# Mutating a helical minibinder against a HEPN domain-containing protein

Target, a HEPN domain-containing protein or one domain of it: MTELRREIKNWWEQGKNDLKKAKVLFNTQNFDGTAFYCQQAVEKSLKALILFKSKEKKIEGHSLVYLGKQAKMPDNFFPSLRKLSPQYFISRYPDVTEEIPYELYDDIVAKEFLDTAEKVILRIKKQLE

Starting binder: MRRELMEDIYDAFHEVMERFARRHGVSLEEFEARFGSLDPEDERAFAREMRAALRARREARRQ

Predicted starting complex, target first:
């Protein structure tokens, strides 16, 4: 296994693990945690795909819009990527979370993020095979 | 209404991203690539400006 193939596999496996965590948190009604791990799952899966498609590209950042463009994701994913993209930042900073009542992270919002993450990851999986 | 709040969150985040890109003299695309590696002072400023932008949008909706 080449170093590049190992790095792609590591990102991909980490992304799948984060999706698993998001599902566990959803099932235990931790909906803000669900949103965070959905974002992380998609981020890491996109990083795997970018490396798979471009052997020279350095992969950085947390923006799902930027990473989605670099991965050349179909345009129809971008409305969902935009909504998910800031979720890693919002939950980490108390100043921002105090403005967003935590009850607004409900099962409806969290399920939408899970659906987004599953669809994006399924699309990426097909391209990695 | 929950859908509108999530739109406000994205819009506020995007607004502050664009502002910081201009502040740093780079394109939005370049800033988005760097976002996860901001120094601590910039991260704190981003958080404060994000809070303010979100608050302003939520207040505008209460009309």

The site was largely helical, with a nonpolar center at target P86, F89 and I90, bordered by Y66, Y93, basic R82 and an acidic loop around E99. The binder met it with three helices.

Every complex described here was modeled, and every binding outcome was a prediction rather than a measurement. Each design was made from, and compared with, the best so far, called the template.

## 1. E32→Y/A47→M

Binder E32, in helix 2, touched target S63 and Y66; A47, in helix 3, touched target Y93. Against the template, the pair likely lost on predicted binding. No reliable pose emerged, so crowding by the larger side chains remained conjecture.

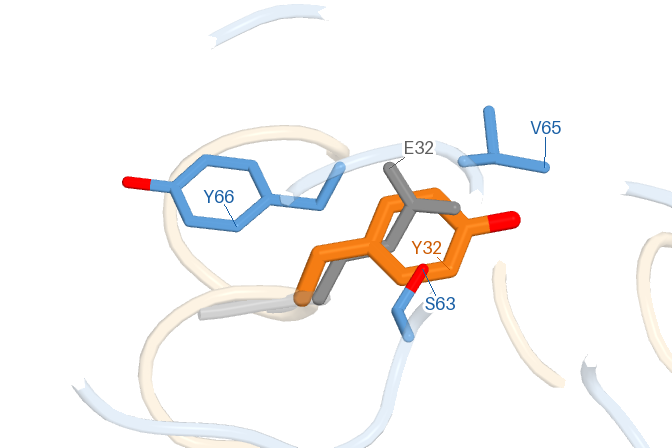
E32→Y near target S63, V65 and Y66, with the old side chain gray, the new orange and target residues blue. Only one of the repeated predictions is pictured each time, with dashes for its possible hydrogen bonds; some don't hold up in repeat predictions, and the text doesn't count them.

## 2. E29→D/R58→F

Binder E29, in helix 2, lay against target Y66; R58, in helix 3, bonded to target E99's backbone and carboxylate. The target was predicted to find this design an essentially unchanged partner. D29 added a salt bridge to target K69 and F58 met target P101, perhaps offsetting the lost arginine bonds.

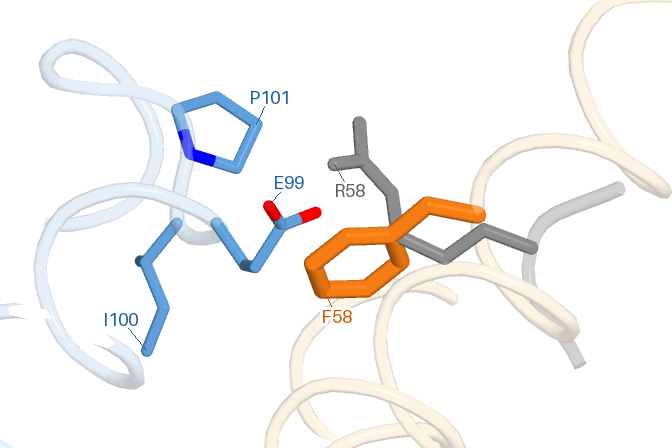
R58→F near target E99, I100 and P101.

## 3. R2→S/I9→V

In binder helix 1, R2 touched target L104, and I9 touched target P86, I90 and I100. With both shortened, the modeled hold was about the same. S2 only grazed the target, but V9 retained target I90 and I100, which may have sufficed.

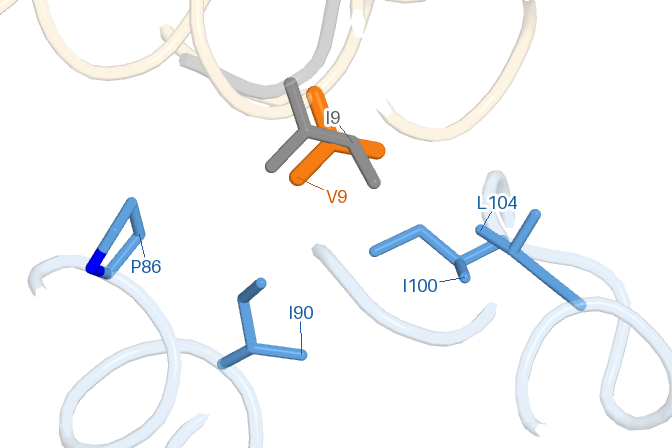
I9→V near target P86, I90, I100 and L104.

## 4. A33→H/A47→W

Binder A33 and A47 rested against target Y66 and Y93, respectively. In the predictions, this design underperformed the template. Its placement was uncertain; possibly the new rings could not fit where methyl groups had met the tyrosines.

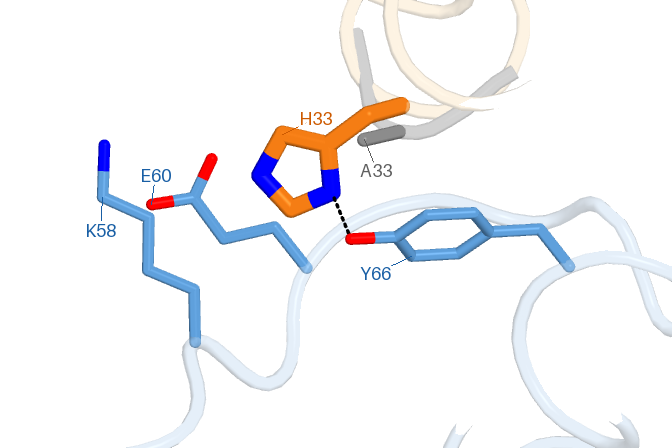
A33→H near target K58, E60 and Y66.

## 5. M50→V/R58→M

In binder helix 3, M50 touched target F89 and V96, while R58 bonded to target E99. The computed verdict was roughly unchanged binding. V50 kept only target F89, and M58 lay against target E99 and P101, suggesting that new packing compensated for lost contacts.

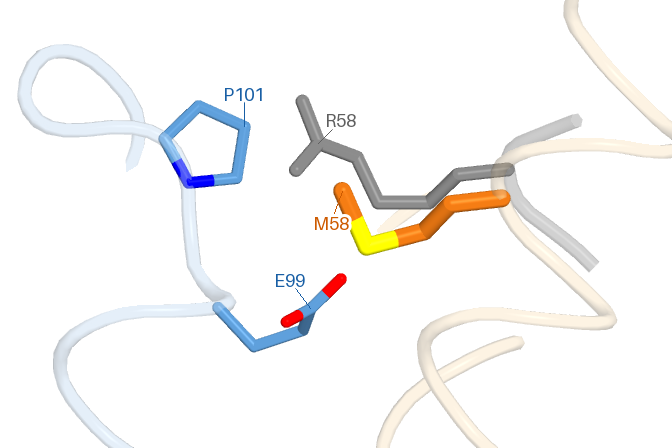
R58→M near target E99 and P101.

## 6. A47→P/M50→E

Binder A47 touched target Y93, and M50 touched target F89 and V96. Against the template, these mutations were predicted to lose on binding. The model gave no dependable pose. Proline may have distorted helix 3, or glutamate may have put charge against a nonpolar surface.

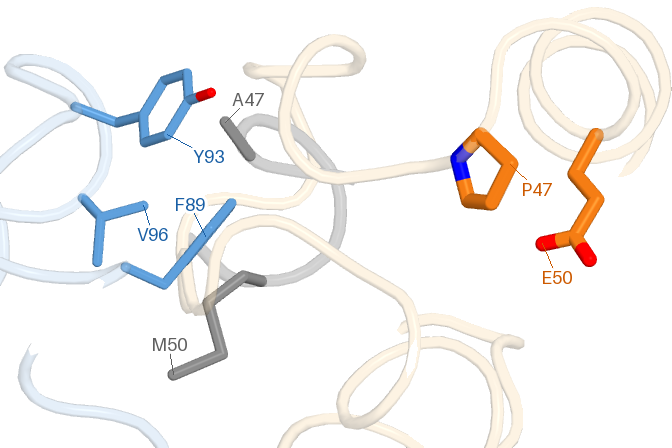
A47→P/M50→E laid onto the template's pose, near target F89, Y93 and V96.

## 7. F13→Y/E32→T

Binder F13, in helix 1, covered target P86 and F89; E32 touched target S63 and Y66. The target was expected to find this design a looser partner. Contacts were unresolved, but burying a hydroxyl or placing β-branched threonine in a helix could have been costly.

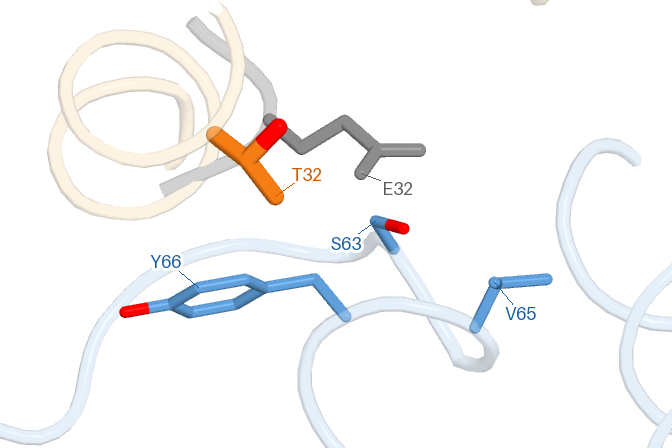
E32→T near target S63, V65 and Y66.

## 8. F35→L/F46→E

Binder F35, in helix 2, met target Y88 and F89; F46, in helix 3, also met F89. With both rings replaced, the predicted hold loosened. No trustworthy pose remained, plausibly because the aromatic cluster around target F89 had been dismantled.

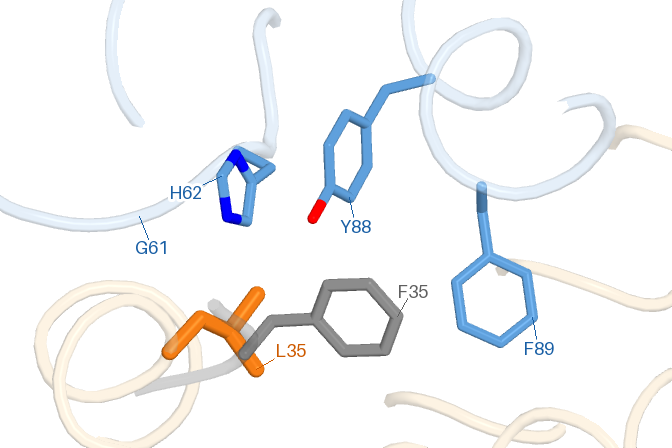
F35→L near target G61, H62, Y88 and F89.

## 9. E32→K/R55→E

Binder E32 touched target S63 and Y66, and R55, in helix 3, formed a salt bridge with target E99. With both charges reversed, the modeled binder underperformed the template. Its pose was uncertain, although repulsion between E55 and the target's acidic loop was one possible cause.

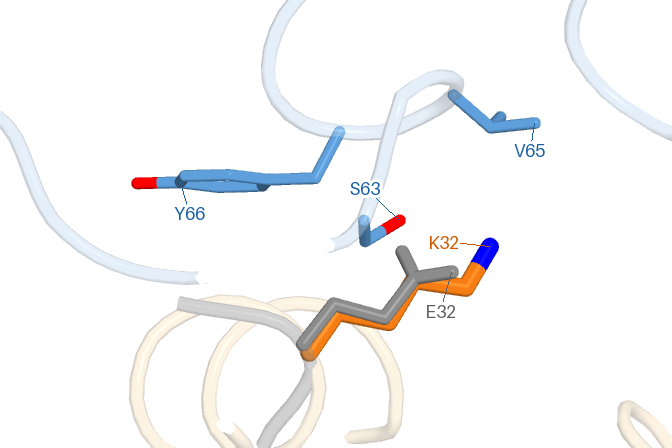
E32→K near target S63, V65 and Y66.

## 10. Y10→I/E32→Q

Binder Y10, in helix 1, leaned on target R82; E32 touched target S63 and Y66. The verdict was greatly improved predicted binding, and this design became the template.

I10 reached target K83 as well as R82, while Q32 kept the glutamate's partners. Elsewhere, binder R2 gained a hydrogen bond to target E103's backbone, and binder M6 and I9 met target L104 and T97, respectively, although binder R58 lost its salt bridge. Isoleucine may have fitted the aliphatic stems of the basic residues, and a neutral amide may have been cheaper to bury than a carboxylate. Neither mutation was tested alone.

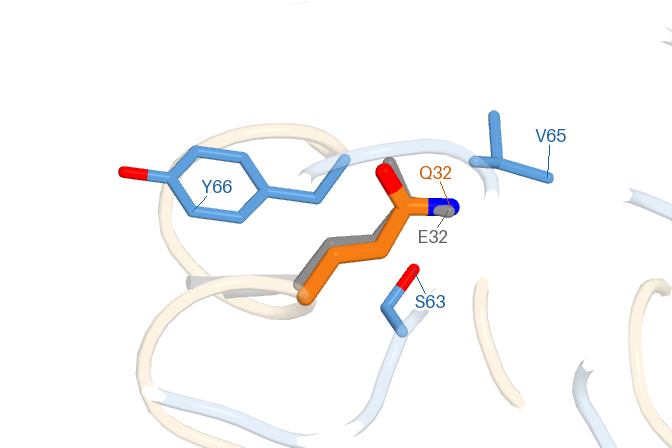
E32→Q near target S63, V65 and Y66.

## 11. F13→Y/H14→N

In the new template, F13 covered target P86 and F89, while H14 lay against target R82 and hydrogen-bonded to its backbone. Against that template, the pair lost heavily on predicted binding. Y13 kept its neighbors, but N14 made no steady contact, and binder D11 lost its salt bridge to target R82. Disengagement from that arginine, or a poorly accommodated hydroxyl, may have been responsible.

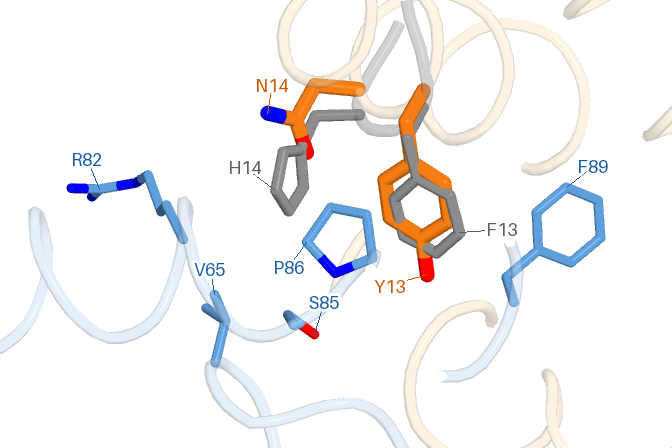
F13→Y/H14→N near target R82, P86 and F89.

## 12. I10→F/D11→N

Binder I10 touched target R82 and K83, and D11 paired with R82's charge. The target was predicted to find this design a far looser partner. F10 kept both contacts, while N11 offered a hydrogen bond in place of the salt bridge. The missing charge, the return of a ring at position 10, or both could have mattered.

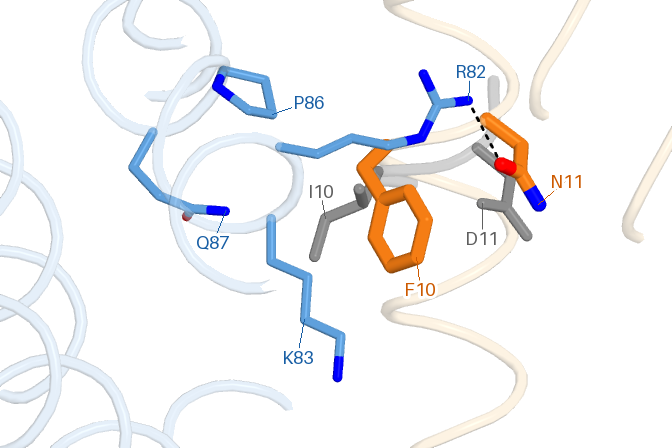
I10→F/D11→N near target R82, K83, P86 and Q87.

## 13. H14→Y/R55→K

Binder H14 engaged target R82, and R55 now formed a salt bridge with target E98. With these mutations, the computed hold was essentially unchanged. Y14 preserved the backbone hydrogen bond and added target P86, whereas K55 had no lasting partner. Either the bridge was dispensable or gains and losses balanced.

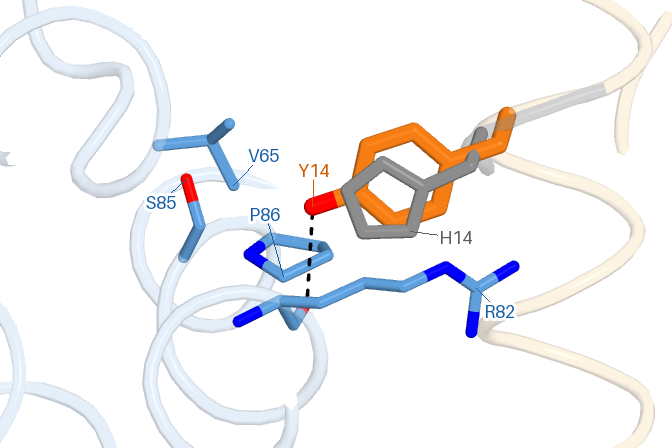
H14→Y near target V65, R82, S85 and P86.

## 14. Q32→M/R44→I

Binder Q32 touched target S63 and Y66; R44, in helix 3, had no steady target contact. The design was predicted to underperform the template. M32 added target V65 and I44 stayed unengaged, so the contacts did not explain the decline.

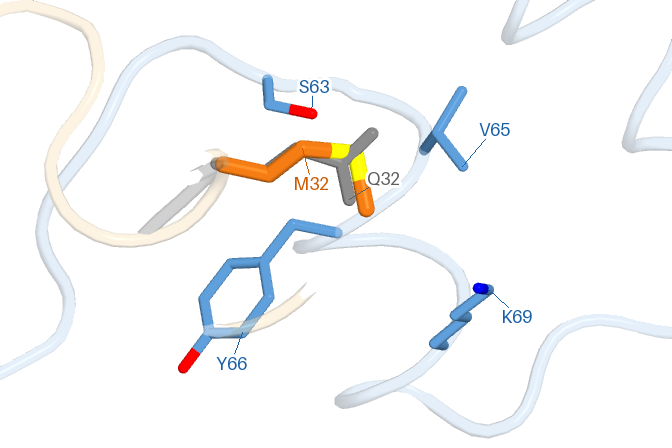
Q32→M near target S63, V65, Y66 and K69.

## 15. R51→K/L54→I

In binder helix 3, R51 touched target V96 and formed a salt bridge with target E98; L54 touched target T97. The verdict was improved predicted binding, and this design became the template.

K51 kept the arginine's contacts and added target E99, while I54 shifted to target V96. Binder L5 and A47 gained target Y102 and F89, respectively, and binder R58 bonded to target E99's backbone. Together, these conservative mutations may have seated the helix better while preserving its charge.

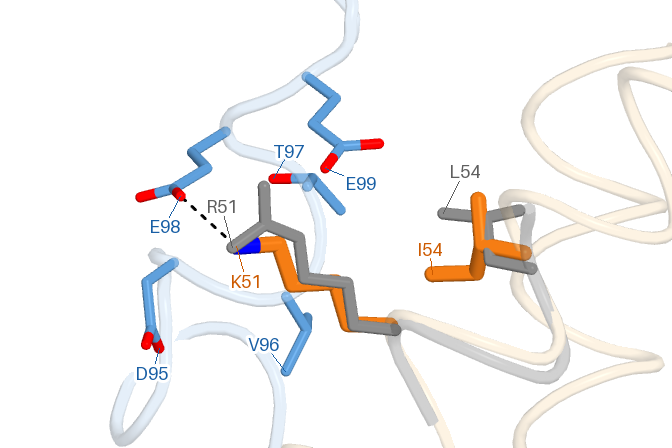
R51→K/L54→I near target V96, T97, E98 and E99.

## 16. R2→S/A33→R

Binder R2 touched target Y102 and bonded to target E103 and D106; A33 touched target Y66. Against the template, the pair likely tied on predicted binding. S2 hydrogen-bonded to target L104's backbone, and R33 kept Y66 while forming a salt bridge with target E60, perhaps repaying the losses. Size alone thus seemed not to bar a residue from position 33.

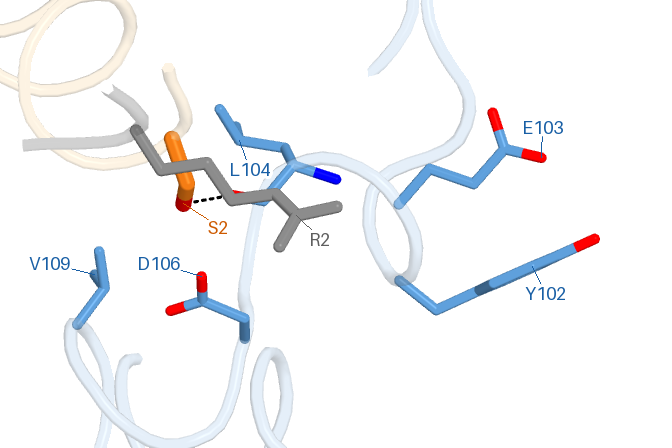
R2→S near target Y102, E103, L104 and D106.

## 17. H14→Y/F35→L

Binder H14 engaged target R82, and F35 rested on target F89. The target was expected to find this design a looser partner. Y14 again kept the backbone bond and reached target P86, but L35 lost steady contact. Given the tie in design 13, the missing phenylalanine was the likelier cause, although it was never isolated.

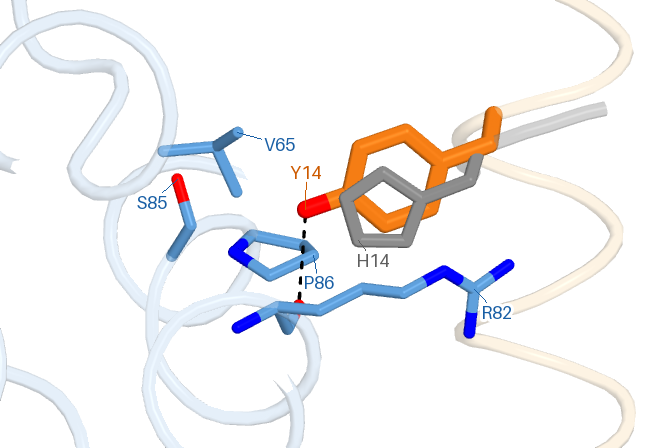
H14→Y beside target V65, R82, S85 and P86.

## 18. E29→M/A33→G

Binder E29 and A33 both touched target Y66, and E29 hydrogen-bonded to target Q70. With both mutated, the modeled hold stayed about the same. M29 lay along target Y66 and K69, while G33 merely brushed the surface, suggesting a forgiving edge of the site.

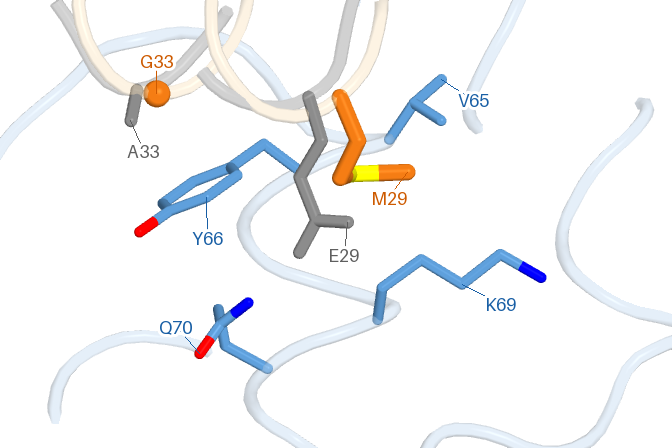
E29→M/A33→G near target V65, Y66, K69 and Q70.

## 19. L5→E/E43→A

Binder L5, in helix 1, nestled among target I100, Y102 and L104; E43, in helix 3, formed a salt bridge with target R92 and a hydrogen bond with target Y93. In the predictions, this design underperformed the template. E5 sat near the like charge of target E99, and A43 scarcely reached target Y93. Repulsion, lost packing and lost polar bonds could each have contributed.

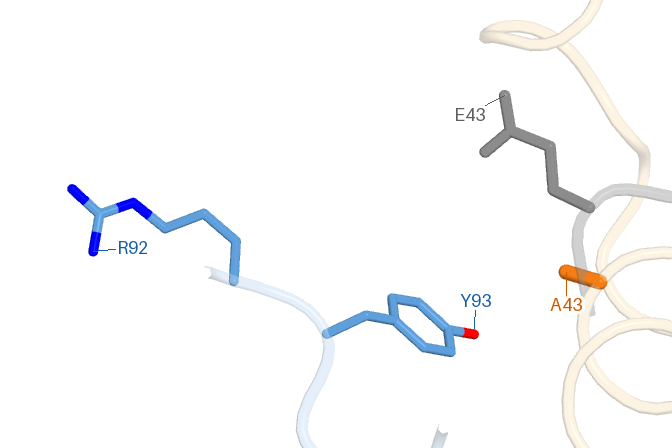
E43→A near target R92 and Y93.

## The resulting binder

Design 15 was the best overall, carrying Y10→I/E32→Q/R51→K/L54→I. Its interface was confidently modeled, and its predicted binding was far better than the starting binder's.

Final binder: MRRELMEDIIDAFHEVMERFARRHGVSLEEFQARFGSLDPEDERAFAREMKAAIRARREARRQ

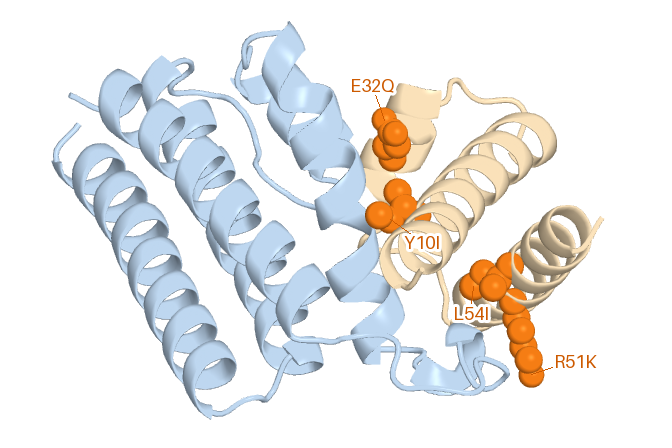
The final complex, with the target pale blue, the binder pale orange and side chains differing from the start as orange spheres.

## What the predictions favored

The predictions favored a nonpolar core, with binder F13, F35, F46, M50 and a small A47 around target F89, and binder L5, M6 and I9 around target L104. Valine was tolerated at 9 and 50. Near target R82, they favored aliphatic I10, acidic D11 and a hydrogen-bonding ring, histidine or tyrosine, at 14. The best design also placed neutral, polar Q32 against target Y66, acidic E43 beside target R92, and basic K51 with branched I54 along target V96 to E99.

Binder positions 2, 29, 33 and 58 accepted some variety. Changes to avoid were acids at 5, 46, 50 or 55, bulk or proline at 47, tyrosine at 13, leucine at 35, and loss of the polar bonds to target R82 or R92. Because mutations always came in pairs, each single-position preference remained an inference.